# Fitting an antibody to a sulfur carrier protein

This site on the molybdopterin synthase sulfur carrier subunit, from an unclassified Chloroflexota bacterium, poses a mixed chemical problem. Greasy side chains on its strands lie beside an acidic stretch, a few arginines and a glycine-rich tail. A binder has to cover nonpolar surface while leaving the charged groups either in water or paired with a partner.

The target sequence: MARLRIPTVLRPLAGGAAVVDVPAGSLGSLREAIRGGYPALAERVYGSDGRVREFVSVFVDGEDARDLGDDRPIGEGSEVVLLPAISGGA

The starting antibody Fv: VH: QVQLLESGGGLVQPGRSLRLSCAASGFNLSYHVMHWVRQPPGKGLEWVSGSSNLLGTTVYADSVKGRFTISRDSAKNSLHLQMNSLRVEDTALYYCAKIIRYVDPGYRQFIAIGIWGQGTMVTVSS VL: AIRMTQSPSSLSASVGDRVTITCRASQSISSFLNWYQQKPGKAPNLLIYAASKLQSGVPSRFSGSGSGTDFTLTISSLQPEDFATYYCQQGSVLPLTFGGGTKVEIK

Here is the predicted structure of the unmutated complex.
Amino acid sequence: MARLRIPTVLRPLAGGAAVVDVPAGSLGSLREAIRGGYPALAERVYGSDGRVREFVSVFVDGEDARDLGDDRPIGEGSEVVLLPAISGGA
Amino acid sequence: QVQLLESGGGLVQPGRSLRLSCAASGFNLSYHVMHWVRQPPGKGLEWVSGSSNLLGTTVYADSVKGRFTISRDSAKNSLHLQMNSLRVEDTALYYCAKIIRYVDPGYRQFIAIGIWGQGTMVTVSS
Amino acid sequence: AIRMTQSPSSLSASVGDRVTITCRASQSISSFLNWYQQKPGKAPNLLIYAASKLQSGVPSRFSGSGSGTDFTLTISSLQPEDFATYYCQQGSVLPLTFGGGTKVEIK
């Protein structure tokens, strides 16, 4: 299992959970698992085209998902972090 | 294949204007933080400006603030730099830069320049 | 702004040599330090990010280390294609700032 870390502002969309377990697989299968298990959260994170929406960031083991393809592996023990978009000022 | 191609450089007199363009291919520029970085001939690298549609922000180095404007054209998938009131010290090779965002274990975000264009030369001379 | 001091400014080395380049930040930047390689007439390329992580396609002879203010780029066995200028850059805060560069030349 991999872990999905949810920021405070989004937790109501995941039943209040700060961390949920998700199946290992790929970045694409993660999106589908979130859509299936947490549809309100998925609507906030993903557009209809499957791209991450402009006001949320998804990091897979520290890397921004926008720079990764759907085939990117998400292994056992991987951490996926959702963050609200913040200043690009580094 | 991800590529950035700059254009619009040239030789101009001090006080004049130029508009640089950067054509992006292989990715949608709208979803990425984009910067301009410059390199005076024979010298090091200096950050100029950045644009983030993610945050709706534009930022500028103090040396160019008020004179340069960064912008995007989503229809053309391009980044632009309008350079007004040019000075001799603005002479440099100007690079378009695609930013990659990272987060550390403490969830602090930081950036690197993942893709550079080949640059377009701006020469400001009497 | 965070000043980045890079040393040496230039060095001469032979193929097969171990090369070490240092970079110092004027204040802590945690591990938010990147290294770029620039060959003559070419744009820079990202070499190392987050102080020690190799960018995809970068040979394993390159390594980076450090945290806080002091950082090191090491080339374990210099190759002919490694003769270039190397820049460190902090990615922690704007303005992004670069070291002055280290030109690695053939001896």

Binder residues carry the prefix H: for the heavy chain or L: for the light chain, and unprefixed residues belong to the target. Numbering runs sequentially along each chain and follows no antibody scheme. Every structure and outcome here comes from computer prediction, and none is measured. Each mutant is built from and compared with the working design, the best one so far.

1. The first swap is H:tyrosine 31 to glycine, removing a CDR-H1 ring that rests against Arg51. Introducing it leaves predicted affinity about the same. The glycine only brushes Arg66, so the ring's contact with Arg51 seems dispensable. The swap is not kept.

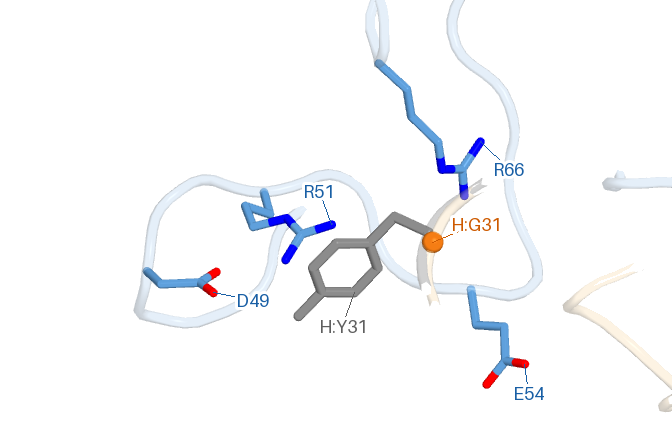
H:tyrosine 31 to glycine near Arg51 and Arg66, with the old side chain gray, the new residue orange and target residues blue. Throughout, dashed lines are the polar contacts of just the one model drawn; the description keeps to bonds found in a majority of the models.

2. Next come H:glycine 106 to serine in CDR-H3 and L:valine 93 to threonine in CDR-L3. The glycine has no lasting contact with the target, and the valine grazes Ala90 at the tail's end. Predicted call: no real effect on binding. Neither new residue holds on to the target, which probably leaves their hydroxyls little to contribute. The working design stays.

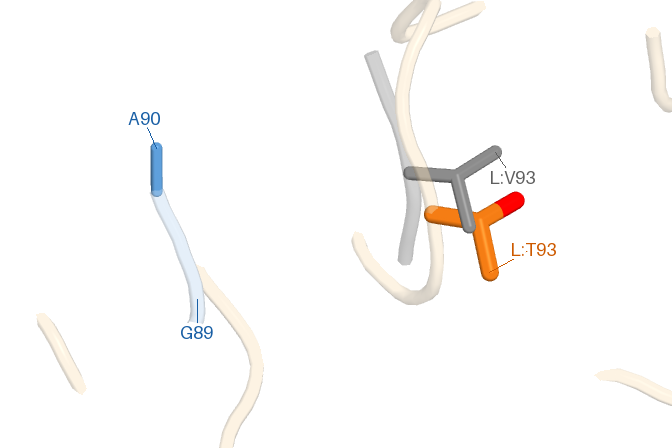
L:valine 93 to threonine, with target Gly89 and Ala90.

3. This mutant pairs H:leucine 55 to tryptophan in CDR-H2 with L:serine 92 to glycine in CDR-L3. The leucine lies along Ala85, Ile86 and Ser87, while the serine skims Gly89 and Ala90. The predicted verdict is no gain, no loss, and neither swap is kept. The tryptophan leans on Glu54 instead, the glycine makes no regular contact, and H:Leu54 loses Arg66. This edge of the interface appears to tolerate rearrangement.

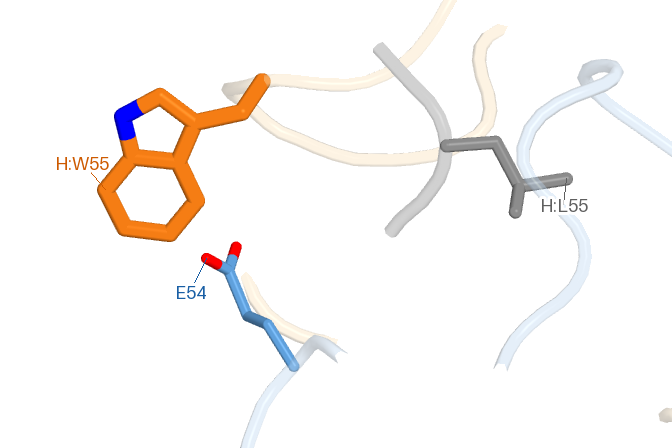
H:leucine 55 to tryptophan beside target Glu54, with the old binder laid onto the new pose.

4. Swapping H:isoleucine 111 to tryptophan enlarges a CDR-H3 residue that sits against Ala90. For this mutant, the modelled interface binds worse. It has no reliable predicted placement on the target, so its contacts cannot be read. The indole may simply be too large for the space.

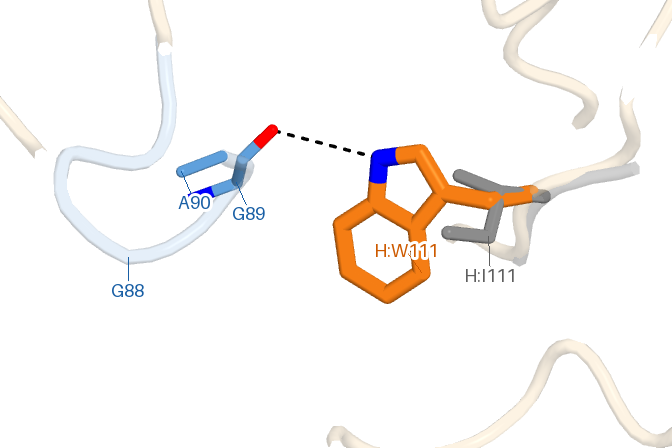
H:isoleucine 111 to tryptophan, with target Gly88, Gly89 and Ala90.

5. Two CDR-H3 neighbors change together, H:isoleucine 100 to lysine and H:arginine 101 to tyrosine. The isoleucine presses on Asp67, and the arginine lies against Asp64, their backbones sharing a hydrogen bond. Introducing the pair sharply decreases predicted affinity. The binding arrangement is again uncertain. Losing an arginine beside acidic residues is a plausible cost, but neither swap can be blamed alone.

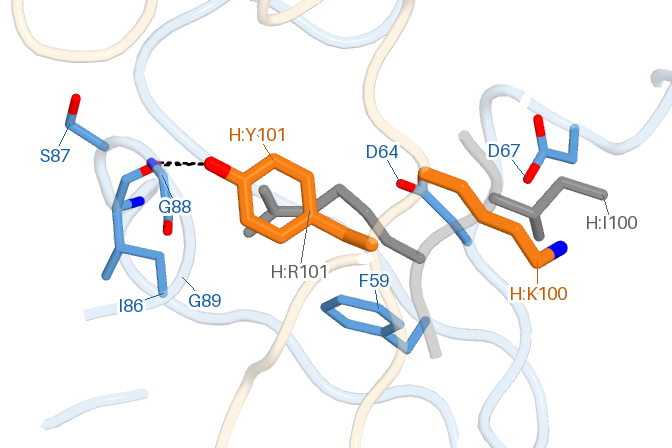
H:isoleucine 100 to lysine and H:arginine 101 to tyrosine, with target Phe59, Asp64, Asp67 and part of the tail.

6. Here the swap is L:valine 93 to serine, at the position that lightly touches Ala90. The predicted call is essentially unchanged binding. Serine finds no steady partner, and although H:Val33 now meets Ala90, this brings no evident benefit. As with threonine, the position seems too peripheral to matter, and valine stays.

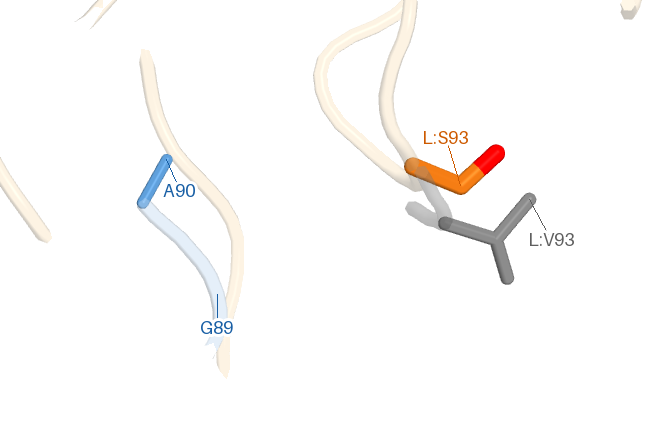
L:valine 93 to serine, with target Gly89 and Ala90.

7. Swapping H:valine 103 to isoleucine adds one carbon to a CDR-H3 residue that nestles against Phe59 and Gly62 and forms a backbone hydrogen bond with the latter. This mutant is a keeper, predicted to bind better. Isoleucine preserves those contacts and also reaches Val81, while H:Leu54 picks up Ala85. The longer side chain likely covers the nonpolar strand surface more fully. H:Ile103 joins the working design.

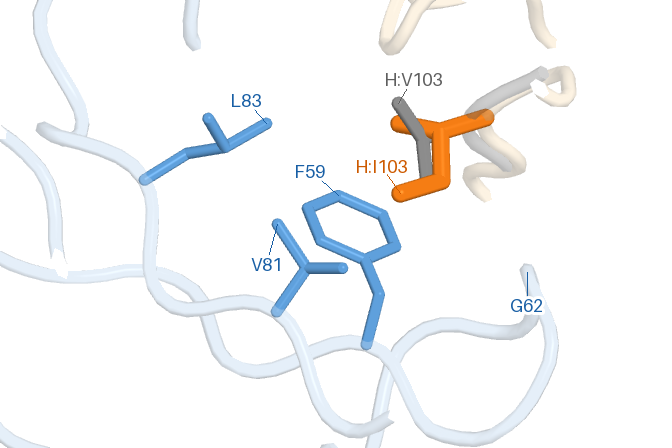
H:valine 103 to isoleucine, with target Phe59, Gly62, Val81 and Leu83.

8. This mutant combines H:isoleucine 103 to valine with L:valine 93 to threonine. The isoleucine spans Phe59, Gly62 and Val81, whereas the light-chain valine now has no persistent contact. The resulting interface is predicted to bind worse. Position 103 loses Val81, H:Leu54 loses Ala85, and the threonine stays clear of the target. The shorter heavy-chain residue is the likelier cause, though this pair alone cannot establish that.

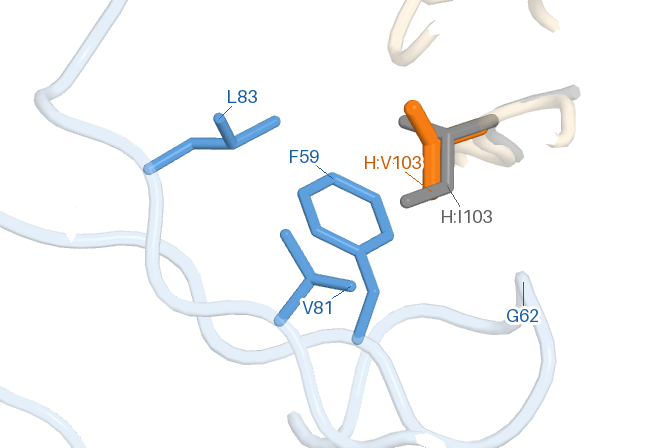
H:isoleucine 103 to valine, with target Phe59, Gly62, Val81 and Leu83.

9. Swapping H:isoleucine 100 to serine puts a small polar residue where a branched hydrocarbon meets Asp67. Introducing it greatly increases predicted affinity. Serine itself hardly reaches Asp67, but the backbone of H:Arg101 gains a hydrogen bond to that aspartate. Meanwhile H:His32 gives up its own bond to Asp67, and H:Leu54 leaves Glu54. Clearing greasy bulk from beside the carboxylate probably lets it settle against the loop backbone. H:Ser100 is carried forward.

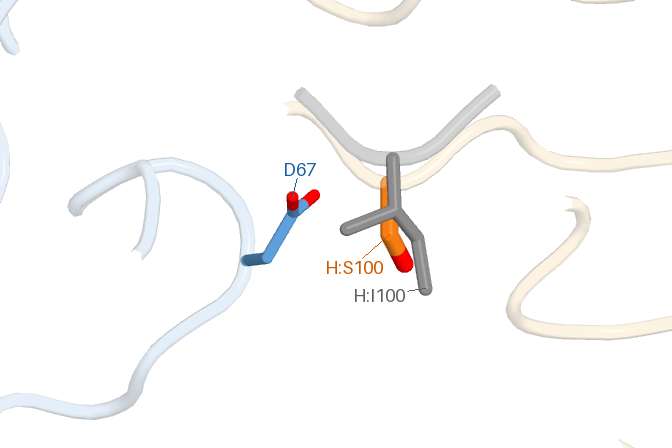
H:isoleucine 100 to serine beside target Asp67.

10. Next is H:isoleucine 111 to proline, at the CDR-H3 contact with Ala90. Predicted call: much weaker binding. Proline still meets Ala90, but the binder shifts on the target. H:Arg101 loses its packing against Asp64 and its backbone bond to Asp67, and H:Tyr31 moves from Arg51 to Glu54. H:Ser100 gains a hydrogen bond to Asp67 and H:Leu55 reaches Ser87, evidently without compensating. Proline's constrained backbone may distort the loop.

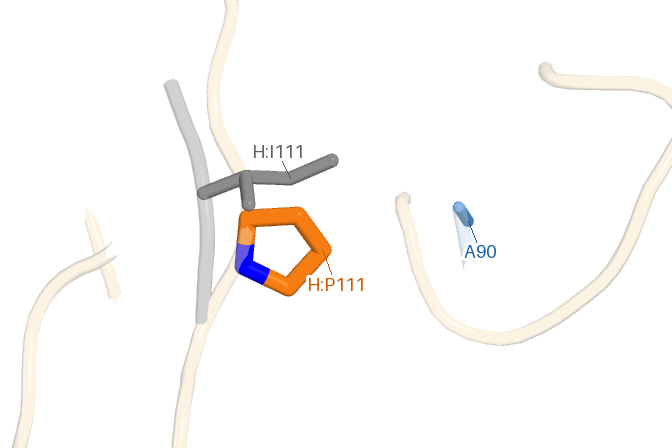
H:isoleucine 111 to proline beside target Ala90.

11. This mutant carries H:isoleucine 99 to threonine and H:tyrosine 102 to phenylalanine, both in CDR-H3. The isoleucine just reaches Asp67, and the tyrosine lies against Glu63. It is one to drop, expected to bind far worse. Both new residues keep the old contacts, so these do not explain the loss. The tyrosine hydroxyl or the isoleucine's support of the loop could matter, but the two cannot be separated here.

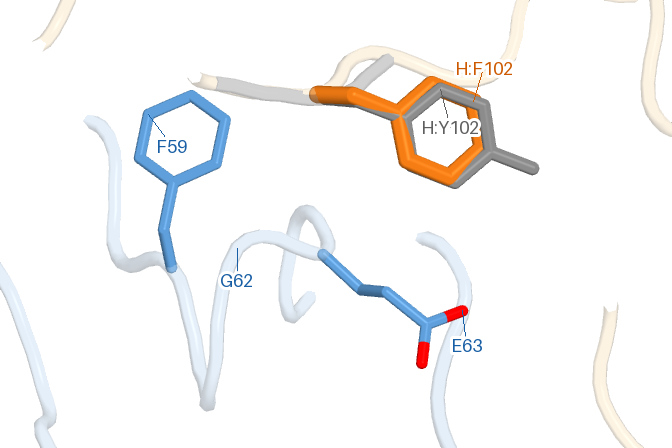
H:tyrosine 102 to phenylalanine, with target Phe59, Gly62 and Glu63.

12. Swapping H:isoleucine 103 to alanine trims the side chain touching Phe59, Gly62 and Val81 to a methyl group. For this mutant, the computed interface binds worse. Alanine retains Phe59 and the backbone bond to Gly62, but no longer fits closely against Gly62 or Val81. Among other shifts, H:Tyr107 and H:Gln109 meet Leu83, and H:Arg101 loses a hydrogen bond to Ser57 while parting from the like-charged Arg66. Poorer coverage of the nonpolar patch is the likely cost.

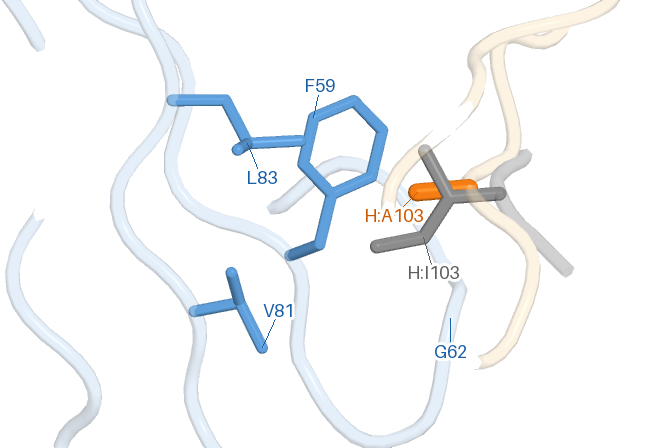
H:isoleucine 103 to alanine, with target Phe59, Gly62, Val81 and Leu83.

13. Two loops change at once, with H:serine 52 to lysine in CDR-H2 and H:tyrosine 107 to histidine in CDR-H3. The serine contacts Ala90, while the tyrosine lies across Arg5 and Val81 and hydrogen bonds to Arg5 and Glu79. Introducing both increases predicted affinity. Histidine keeps the packing without the hydrogen bonds, lysine only grazes Gly88 and Ala90, and L:Leu94 loses Ala90. The contacts do not explain the gain. Extra positive charge might suit this acidic site, but neither swap can take sole credit. Both enter the working design.

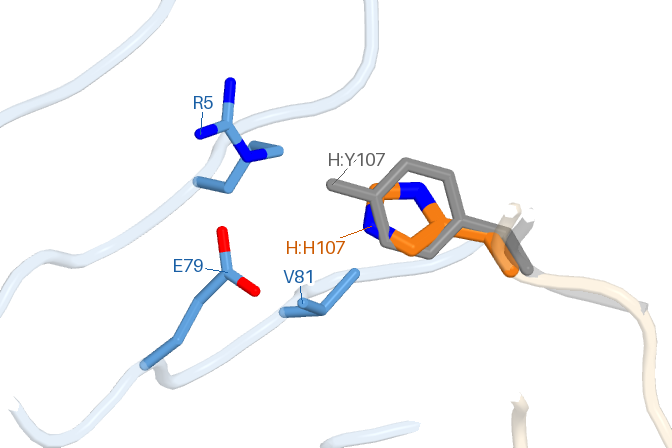
H:tyrosine 107 to histidine, with target Arg5, Glu79 and Val81.

14. Now the swap is H:tyrosine 102 to valine, replacing the ring that rests on Glu63. The prediction calls for greatly reduced binding. Valine loses that contact and only skims Phe59 and Gly62. L:Tyr49 gains a hydrogen bond to Glu63 and H:Gln109 meets Leu83, but these fall short of making up for it. A short, branched side chain probably cannot supply the ring's broad surface.

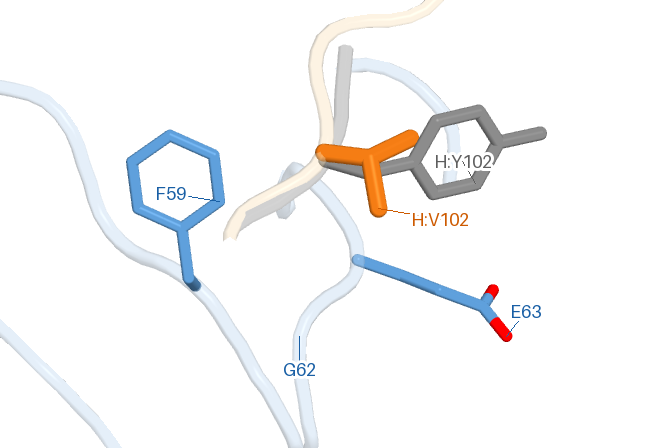
H:tyrosine 102 to valine, with target Phe59, Gly62 and Glu63.

15. Swapping H:serine 100 to threonine adds a methyl group to a residue in only faint contact with Asp67. This mutant is dropped, as it is predicted to bind worse. Threonine presses against Asp67, much as isoleucine does in the starting design. Since it retains a hydroxyl, serine's advantage seems to lie in its small size, with branched side chains crowding the aspartate.

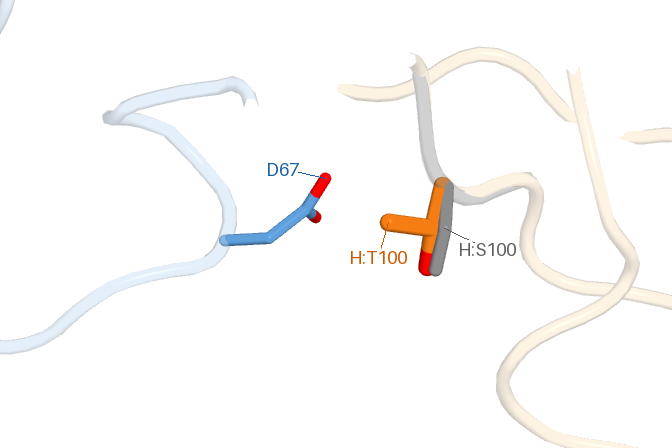
H:serine 100 to threonine beside target Asp67.

16. The swap H:isoleucine 103 to valine now comes alone, shortening the residue that touches Phe59, Gly62 and Val81. The modelled interface binds worse. Valine keeps Phe59 and Gly62, including the backbone bond, but misses Val81, while H:Gln109 gains Leu83. Both shorter residues tried here fail to reach Val81, which suggests that this contact underlies isoleucine's advantage.

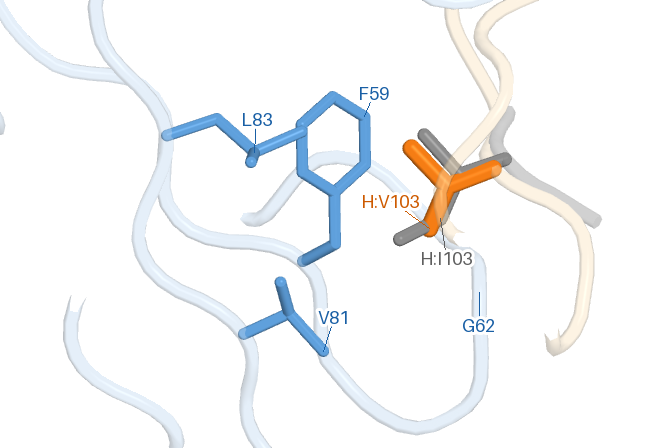
H:isoleucine 103 to valine, shown among target Phe59, Gly62, Val81 and Leu83.

The best design overall is mutant 13, which carries H:Lys52, H:Ser100, H:Ile103 and H:His107 with an unchanged light chain. It is predicted to bind far better than the starting antibody, and its interface is modelled with confidence.

The final sequence: VH: QVQLLESGGGLVQPGRSLRLSCAASGFNLSYHVMHWVRQPPGKGLEWVSGSKNLLGTTVYADSVKGRFTISRDSAKNSLHLQMNSLRVEDTALYYCAKISRYIDPGHRQFIAIGIWGQGTMVTVSS VL: AIRMTQSPSSLSASVGDRVTITCRASQSISSFLNWYQQKPGKAPNLLIYAASKLQSGVPSRFSGSGSGTDFTLTISSLQPEDFATYYCQQGSVLPLTFGGGTKVEIK

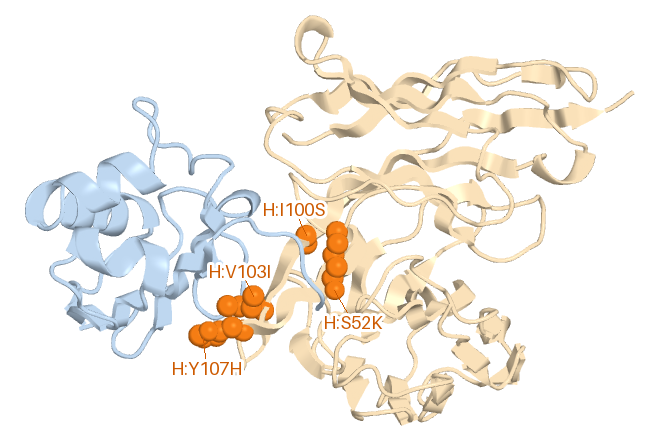
The final complex, with the target pale blue, the binder pale orange and side chains that differ from the start as orange spheres.

The predictions favor a binder whose CDR-H3 carries most of the interface. Along the acidic stretch, H:Lys98 forms a salt bridge with Asp67, and H:Arg101 forms one with Asp64 while its backbone bonds to both aspartates. Between them, H:100 does best with small, unbranched serine. Tyrosine is preferred at H:102, against Glu63, and H:103 needs a nonpolar side chain long enough to span Phe59 and Val81, as isoleucine does. A ring at H:107 covers Arg5 and Val81, though histidine's benefit there is seen only together with H:Lys52.

The swaps tried at H:31, H:55, H:106, L:92 and L:93 make little predicted difference. The models argue against branched bulk beside Asp67, removing the ring at H:102, shortening H:103, and replacing H:Ile111 with tryptophan or proline. They also disfavor two combinations, H:Lys100 with H:Tyr101 and H:Thr99 with H:Phe102.